The target was a DUF4318 domain-containing protein from Clostridium, possibly just one domain of it: MARKCFFIDLDDMPKTDEDICLEVERYCGKNNLPFNFVKKTSPVIAKIKDNNYEITKKYENGRFLNRWILSCKAVN

The starting binder was a 122-residue nanobody, numbered here sequentially rather than by an antibody scheme: QVQLVESGGGSVQPGESLRLSCQASGRISSLDDMAWYRQAPGKQRELVARIDSGGRTDYGDSAWGRFTISRDNTRNTVYLQMTSLNVEDTAVYYCNGIRIDRSSFGVWFEYWGRGTQVTVSS

The two are predicted to dock like this:
Amino acid sequence: MARKCFFIDLDDMPKTDEDICLEVERYCGKNNLPFNFVKKTSPVIAKIKDNNYEITKKYENGRFLNRWILSCKAVN
Amino acid sequence: QVQLVESGGGSVQPGESLRLSCQASGRISSLDDMAWYRQAPGKQRELVARIDSGGRTDYGDSAWGRFTISRDNTRNTVYLQMTSLNVEDTAVYYCNGIRIDRSSFGVWFEYWGRGTQVTVSS
């Protein structure tokens, strides 16, 4: 029942779904994580290592950082 | 392992009050954040109220001034006191919990209850 979640820290607000995909590629490349996109339009879904993640932009306020992030939430 | 179980839903008339409860059970000793969300038919799920482990609260626009979230950390329970209910508050109310992974920065685990129906009608 637990849903694994993580964030990708962003410098700027992504404006398009393509921007989101590029940020995911950059993150995965930098961290040597195998990945592929299941869906490149909203909601963006990428398989990263063992899980599919639904990826949405969010301005994180207070929990981890005060800035734009990609919120990556595990889906089936 | 971890279950969130809501209770206290039901049918009431406009102007009446209800108190919802959500108890976390299983292996975790406490959740970092607990929240109530609601979803009316044909609408998107929306935040009603959130409370962190230190008692800091945040409220959605729909709850303004009428609802109060509180928690009892010794019982792993969160409450939503709803007052001045109206027909627009009719929805399924869902308990939500967050456990931050202390070993991995920026990683967390999210838990949802099955929901409890609140119906407000004459």
């Amino acid at each position: 029942m637990a849903r694994k979640c993580f964030f990708i820290d962003l410098d700027d607000m992504p404006k398009t779904d393509e921007d989101i995909c590029l940020e995911v590629e950059r993150y995965c490349g930098k961290n040597n994580l195998p990945f592929n996109f299941v869906k490149k339009t909203s909601p963006v879904i990428a398989k990263i290592k063992d899980n599919n993640y639904e990826i949405t932009k969010k301005y994180e306020n207070g929990r981890f950082l005060n800035r734009w992030i990609l919120s990556c939430k595990a889906v089936n | 392992q971890v279950q969130l179980v809501e209770s206290g839903g039901g049918s009431v008339q406009p102007g009446e009050s209800l108190r919802l409860s959500c108890q976390a059970s299983g292996r975790i000793s406490s959740l970092d954040d607990m929240a109530w969300y609601r979803q009316a038919p044909g609408k998107q799920r929306e935040l009603v109220a959130r409370i962190d482990s230190g008692g800091r609260t945040d409220y959605g626009d729909s709850a303004w001034g009428r609802f109060t979230i509180s928690r009892d950390n010794t019982r792993n329970t969160v409450y939503l006191q709803m007052t001045s209910l109206n027909v627009e508050d009719t929805a399924v109310y869902y308990c939500n919990g967050i456990r931050i992974d202390r070993s991995s920065f920026g990683v967390w685990f999210e838990y949802w209850g099955r929901g409890t129906q609140v119906t407000v009608s004459s």

The site centred on the target's strand residues Arg3 to Phe7, which mix positive and aromatic side chains. It also took in Asp9, the helix residue Tyr27, Lys73 and the stretch from Glu60 to Phe64. The nanobody's CDR3 loop lay along the strand, held by backbone hydrogen bonds to the target's Arg3, Cys5 and Phe7, while its CDR1 residue Asp33 formed a salt bridge with the target's Arg63. All structures and binding effects described here came from computation, not experiment.

## Candidate 1: Glu110Ser

The binder's Glu110, in CDR3, made a backbone hydrogen bond with the target's Arg3 and salt bridges with Arg3 and Lys73. Under Glu110Ser, predicted affinity went down sharply, and no reliable pose emerged. Serine could still offer its backbone, so the likely cost was the missing negative charge and reach.

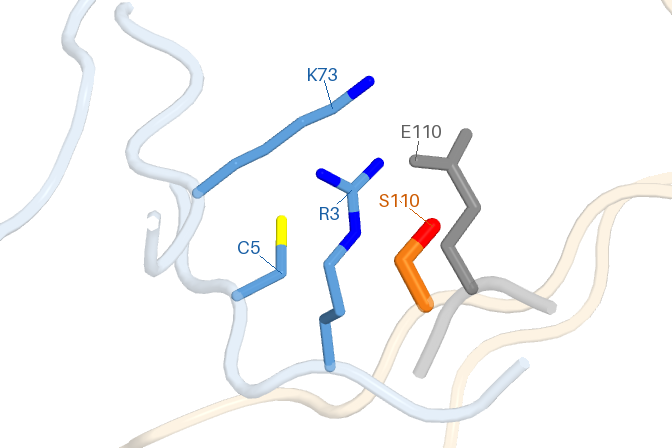
Glu110Ser beside the target's Arg3, Cys5 and Lys73, with the old side chain gray, the new one orange and target residues blue. In every panel, a dashed line is a polar contact in that particular model; the discussion ignores those that don't recur across predictions.

## Candidate 2: Gly106Pro/Phe109Leu

In CDR3, Gly106 paired its backbone with the target's Phe7, and Phe109 rested against the target's Lys4. The model suggested that Gly106Pro/Phe109Leu left affinity far lower than before. The complex could not be placed with confidence. Proline lacks an amide hydrogen and may have disrupted the pairing, while leucine offers less surface than phenylalanine, but their effects could not be separated.

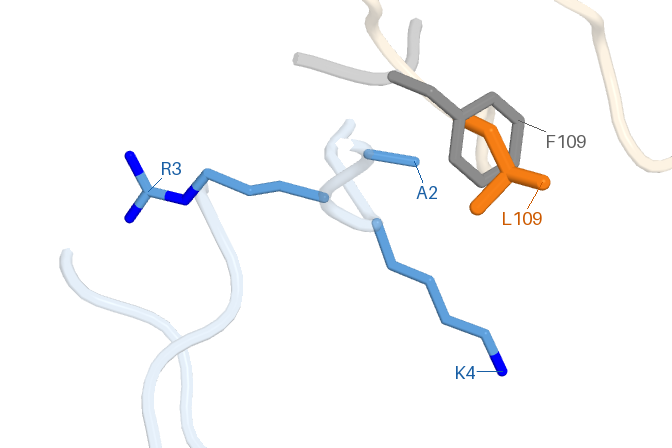
Phe109Leu near the target's Ala2, Arg3 and Lys4.

## Candidate 3: Trp108Pro/Glu110Asp/Tyr111Gly

The binder's Trp108 paired its backbone with the target's Cys5 and packed against Cys5, Phe6, Phe7 and Phe64. Glu110 bridged the target's Arg3 and Lys73, and Tyr111 touched its Ala2. The predicted outcome, against the running best, was a large loss, with no dependable pose. Removing two aromatic side chains, constraining the backbone and shortening the acid could each have contributed.

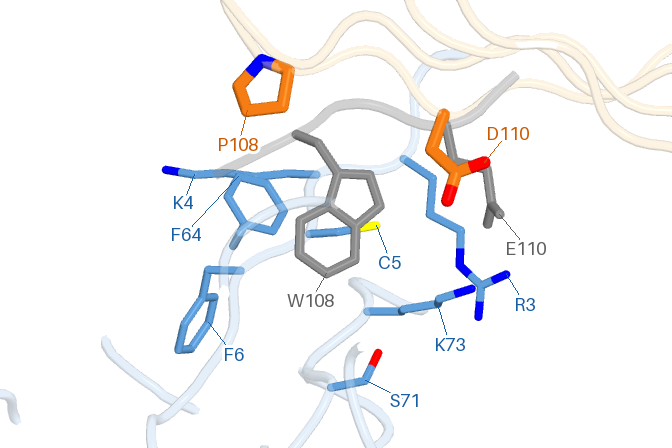
Trp108Pro and Glu110Asp laid onto the earlier design's pose, near the target's Arg3, Cys5, Phe6, Phe64 and Lys73.

## Candidate 4: Trp108Tyr

This edit put a smaller aromatic ring in place of the binder's Trp108, which covered the target's Cys5, Phe6, Phe7 and Phe64. Under Trp108Tyr, computed affinity went down, and the pose was uncertain. In this version of the binder, tyrosine may have covered too little of the hydrophobic patch.

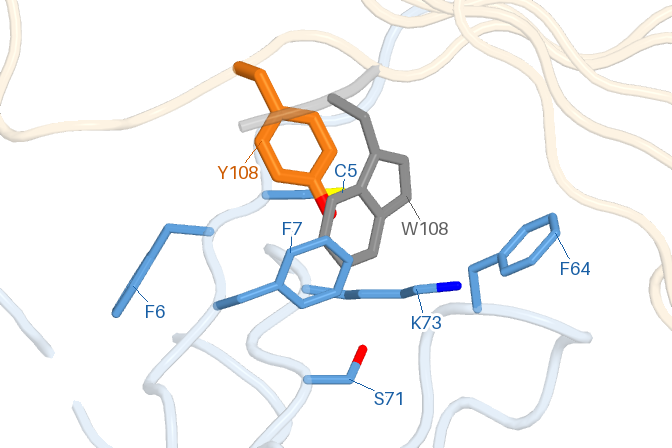
Trp108Tyr among the target's Cys5, Phe6, Phe7 and Phe64.

## Candidate 5: Trp108Arg

Here the same tryptophan, lying against the target's Cys5 and three phenylalanines, became a long, positive residue. The model suggested that Trp108Arg left affinity much lower than before. No credible pose was found. A charged side chain probably suited the nonpolar patch poorly, especially with the target's own positive residues nearby.

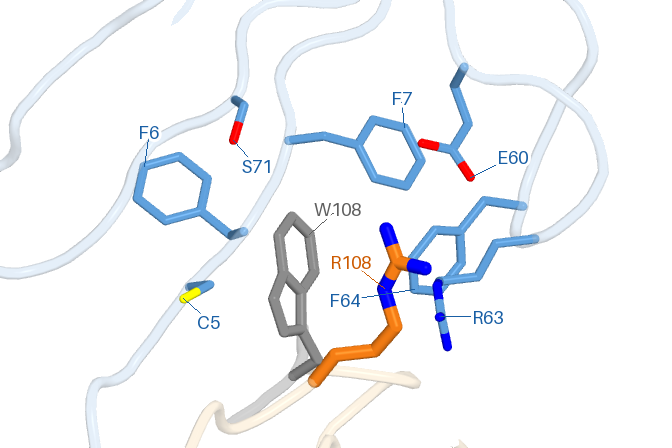
Trp108Arg laid onto the earlier design's pose, near the target's Cys5, Phe6, Phe7, Arg63 and Phe64.

## Candidate 6: Glu110Lys

This edit reversed the charge of the binder's Glu110, the partner of the target's Arg3 and Lys73. The predicted result was a heavy loss relative to the running best, still the starting design. The binding mode was unresolved. Lysine presumably replaced two attractions with repulsion.

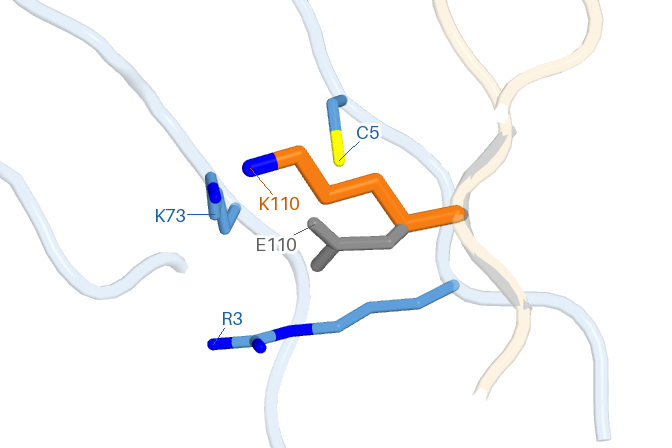
Glu110Lys laid onto the earlier design's pose, beside the target's Arg3, Cys5 and Lys73.

## Candidate 7: Gly106Asn

The binder's Gly106 met the target's Phe7 through its backbone alone. Under Gly106Asn, predicted affinity went up, and this candidate became the running best. Asn106 kept the pairing, added another hydrogen bond to the Phe7 backbone, packed against that residue and hydrogen-bonded to the target's Tyr27. Its short amide side chain apparently reached polar partners that glycine had left unused.

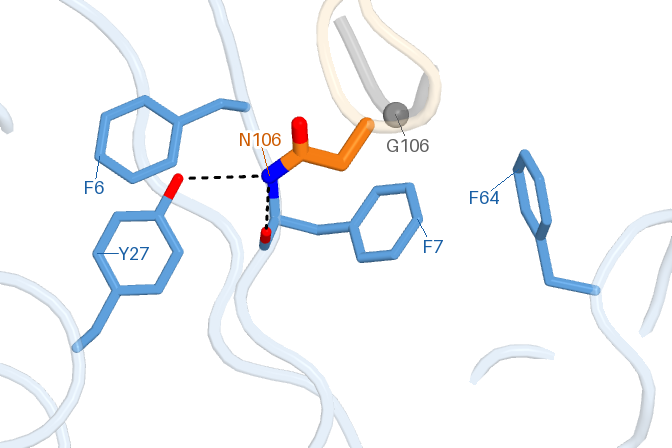
Gly106Asn near the target's Phe6, Phe7, Tyr27 and Phe64.

## Candidate 8: Phe105Tyr/Phe109Trp

In the running best, CDR3's Phe105 lay against the target's Phe7, and Phe109 against its Ala2 and Lys4. The model suggested that Phe105Tyr/Phe109Trp left affinity higher than before, and both edits were carried forward. Tyr105 still packed on Phe7, and Trp109 on Lys4. Larger aromatic side chains may have fitted better, but no new contact explained the gain, and neither edit could be credited alone.

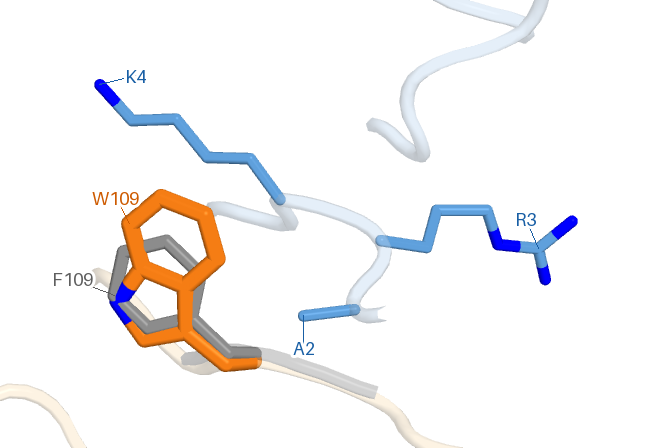
Phe109Trp beside the target's Ala2, Arg3 and Lys4.

## Candidate 9: Ile100Val/Val107Asn/Tyr111Glu

Three CDR3 residues changed: Ile100, which touched the target's Arg63; Val107, which touched its Lys4; and Tyr111, which touched its Ala2. Compared with the running best, the predicted outcome was a large loss, without a trustworthy pose. Making two packing residues polar may have weakened the grip along the strand, though no single edit could be blamed.

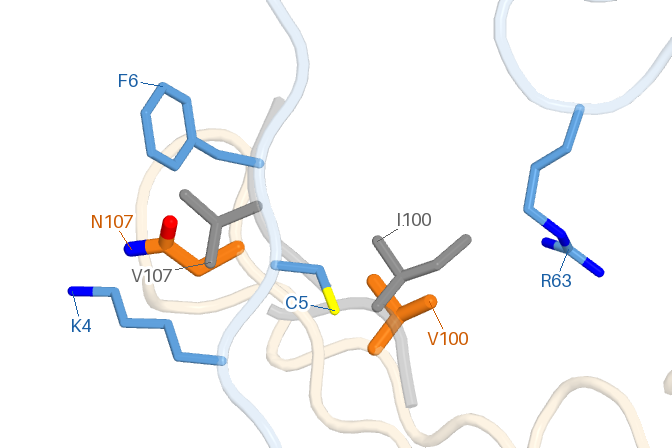
Val107Asn and Ile100Val laid onto the earlier design's pose, near the target's Lys4, Cys5, Phe6 and Arg63.

## Candidate 10: Arg50Lys/Ile100Val/Trp108Tyr

The binder's Arg50, in CDR2, had no consistent target contact. Ile100 touched the target's Arg63, and Trp108 paired with its Cys5 while packing on Cys5, Phe6 and Phe7. Under the three edits, computed affinity went up, and all were kept.

Lys50 grazed the target's Asn61, Val100 made no lasting contact, and Tyr108 retained the tryptophan's pairing and packing. Elsewhere, the binder's Tyr105 gained a hydrogen bond to the target's Asp9, and Val107 lost its contact with the target's Lys4. Trp108Tyr alone had lowered predicted affinity in the starting design, so either its effect depended on the surrounding residues or the accompanying edits outweighed it.

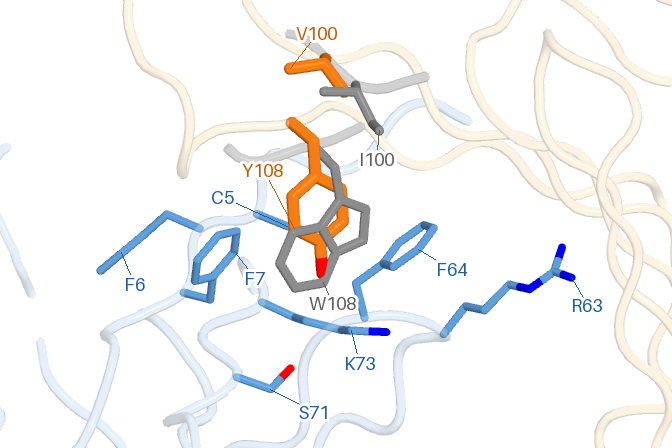
Trp108Tyr and Ile100Val near the target's Cys5, Phe6, Phe7, Arg63 and Phe64.

## Candidate 11: Arg56Trp

The binder's Arg56, in CDR2, packed against the target's Arg63, bringing two positive charges close together. The model suggested that Arg56Trp left affinity higher than before, making this the running best. Trp56 packed on the target's Gly62 and Arg63, and the binder's Lys50 gained a salt bridge with Glu60 and a hydrogen bond to the Asn61 backbone. The indole probably relieved repulsion while giving the target's loop a broad face to rest on.

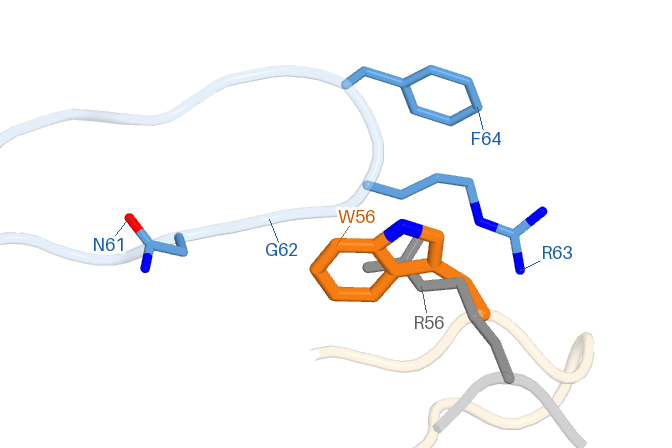
Arg56Trp beside the target's Asn61, Gly62, Arg63 and Phe64.

## Candidate 12: Tyr105Met/Asn106Leu/Tyr111His

The binder's Tyr105 and Asn106 both packed on the target's Phe7. Tyr105 also hydrogen-bonded to Asp9, Asn106 bonded to Tyr27 and the Phe7 backbone, and Tyr111 touched the target's Ala2. The predicted outcome against the running best was a steep loss, and the pose was unreliable. Methionine and leucine could not reproduce the side-chain hydrogen bonds, a plausible cause, although histidine's share was unknown.

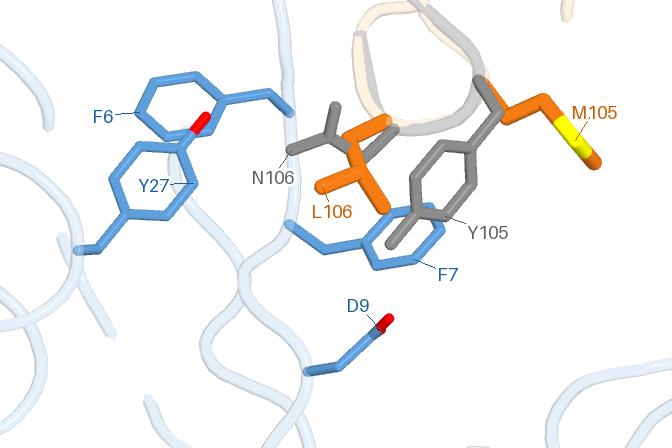
Asn106Leu and Tyr105Met near the target's Phe6, Phe7, Asp9 and Tyr27.

## Candidate 13: Gly54Phe/Gly55Leu/Trp56Leu

In CDR2, Gly54 and Gly55 just brushed the target's Arg63, while Trp56 covered its Gly62 and Arg63. Under these edits, predicted affinity fell sharply. None of the new residues held a stable contact. The binder's Lys50 also lost its bonds to the target's Glu60 and Asn61, and Asp52 lost a salt bridge with Arg63. Removing the indole, restricting a glycine-rich turn, or both may have unseated CDR2.

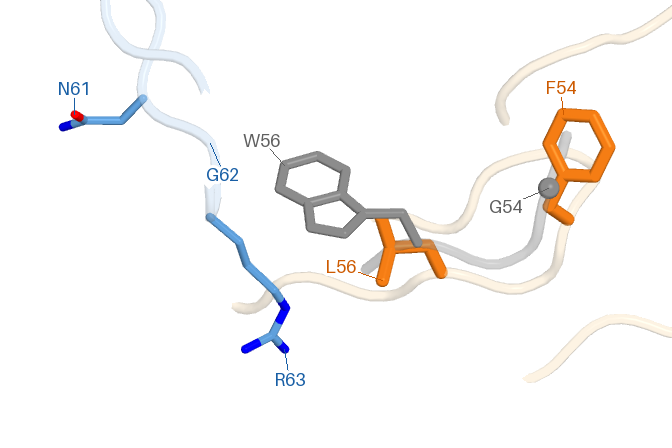
Trp56Leu and Gly54Phe near the target's Asn61, Gly62 and Arg63.

## Candidate 14: Asp52Val/Tyr108Glu/Glu110Asp

The binder's Asp52 formed a salt bridge with the target's Arg63, Tyr108 paired with Cys5 and covered Cys5 to Phe7, and Glu110 bridged Arg3 and Lys73. The model suggested that this combination left affinity far lower than before. It yielded no convincing pose. One acid was removed, another shortened and a third placed on a nonpolar patch, any of which might have mattered.

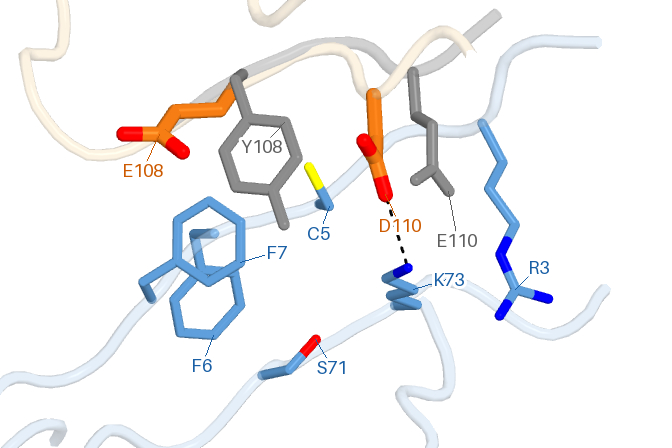
Tyr108Glu and Glu110Asp near the target's Arg3, Cys5, Phe6, Phe7 and Lys73.

## Candidate 15: Asn106Leu

This edit changed only the binder's Asn106, which packed on the target's Phe7 and hydrogen-bonded to its backbone and to Tyr27. The computed outcome was a large loss from the running best, with no well-defined pose. Leucine is similar in size but nonpolar, so the position seemed to reward hydrogen bonding rather than bulk. This edit alone could have accounted for the drop in candidate 12.

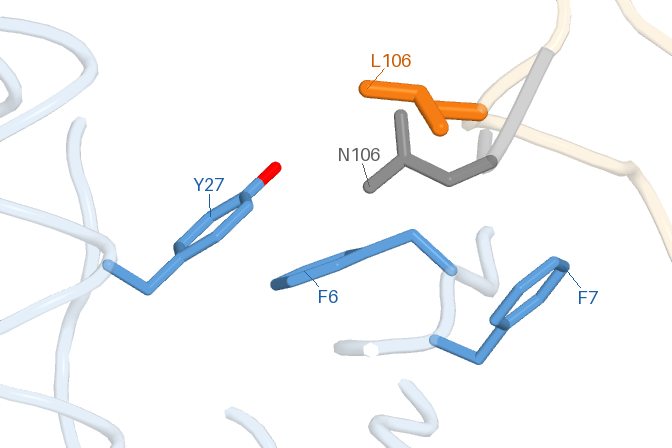
Asn106Leu beside the target's Phe6, Phe7 and Tyr27.

## Candidate 16: Gly55Ser

The binder's Gly55 made only glancing contact with the target's Arg63. Under Gly55Ser, predicted affinity held roughly steady, and the edit was not kept. Ser55 touched Arg63 just as lightly, suggesting that this peripheral position had room for a small side chain but little use for it.

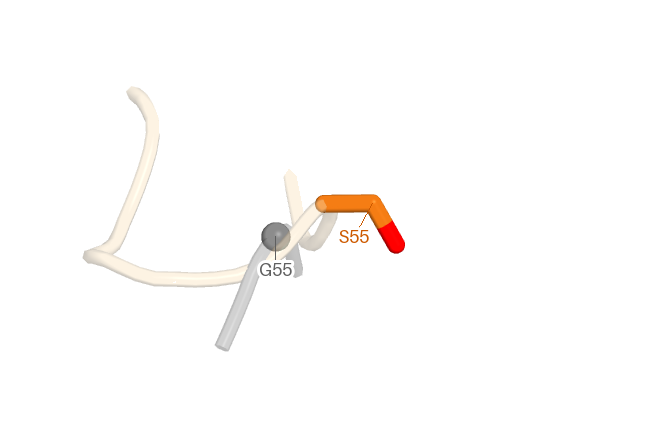
Gly55Ser, with no target residue close enough to be drawn.

## Candidate 17: Glu110Ala

The binder's Glu110, still bridging the target's Arg3 and Lys73, was trimmed to a methyl side chain. The model suggested that Glu110Ala left affinity much lower than before, and the pose could not be settled. As with serine and lysine, the likely cause was the missing carboxylate, which the improvements elsewhere did not make up for.

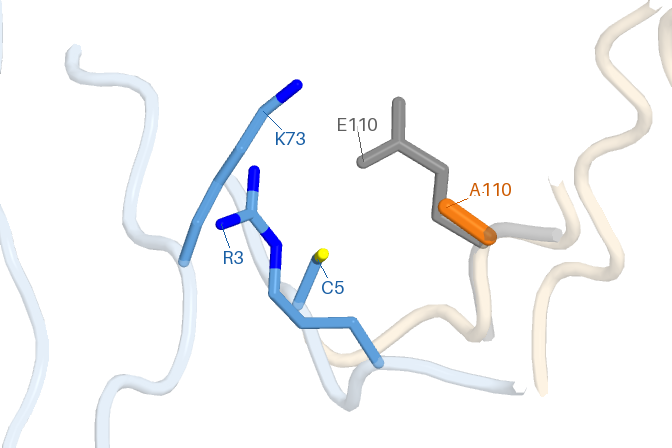
Glu110Ala laid onto the earlier design's pose, beside the target's Arg3, Cys5 and Lys73.

## Candidate 18: Trp56Gln

The binder's Trp56, resting on the target's Gly62 and Arg63, became a neutral, polar residue. Against the running best, the predicted outcome was a loss. Gln56 made no persistent contact, and the bonds from the binder's Lys50 and Asp52 to the target's Glu60, Asn61 and Arg63 disappeared. Avoiding a positive charge was apparently not enough: the ring's packing seemed to hold its CDR2 neighbours in place.

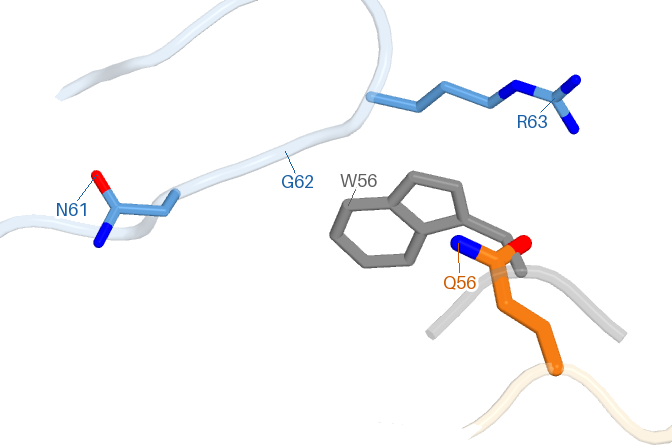
Trp56Gln near the target's Asn61, Gly62 and Arg63.

## The best design and what the predictions favored

The best design overall was candidate 11: QVQLVESGGGSVQPGESLRLSCQASGRISSLDDMAWYRQAPGKQRELVAKIDSGGWTDYGDSAWGRFTISRDNTRNTVYLQMTSLNVEDTAVYYCNGIRVDRSSYNVYWEYWGRGTQVTVSS

It carried Arg50Lys/Arg56Trp/Ile100Val/Phe105Tyr/Gly106Asn/Trp108Tyr/Phe109Trp. Its interface was modelled with confidence, and it was predicted to bind far better than the starting design.

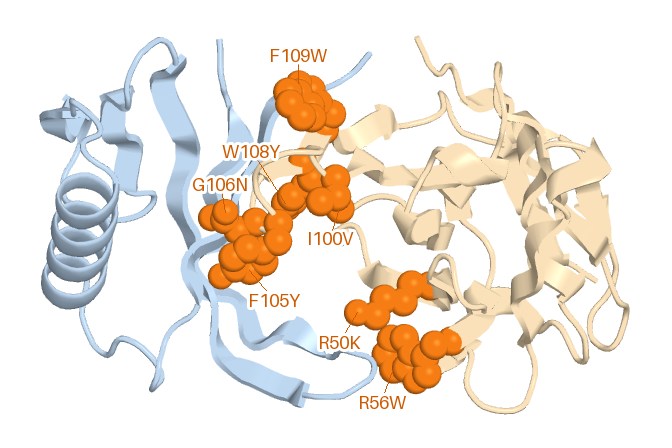
The whole final complex, with the target pale blue, the binder pale orange and side chains that differ from the start as orange spheres.

The predictions favored a CDR3 paired with the target's strand through the backbones of binder positions 106, 108 and 110. Position 110 called for glutamate to bridge the target's Arg3 and Lys73, and 106 for asparagine to bond with its Phe7 backbone and Tyr27. Position 108 needed an aromatic ring over the target's Cys5 to Phe7, with the choice of tryptophan or tyrosine possibly depending on context. Aromatic residues at 105, 109 and 111 completed the packing, and Tyr105 also reached the target's Asp9, though none of these three was tested alone.

In CDR2, the predictions favored tryptophan at 56 against the target's Gly62 and Arg63. Around it, the binder's Lys50 engaged the target's Glu60 and Asn61, Asp52 met Arg63, and Asp58 hydrogen-bonded to Asn61.

The clearest things to avoid were an uncharged or positive residue at binder position 110, arginine at 108, leucine at 106 and giving up the ring at 56. Prolines in the paired segment and bulky residues at 54 and 55 were also disfavored, though only in combination with other edits.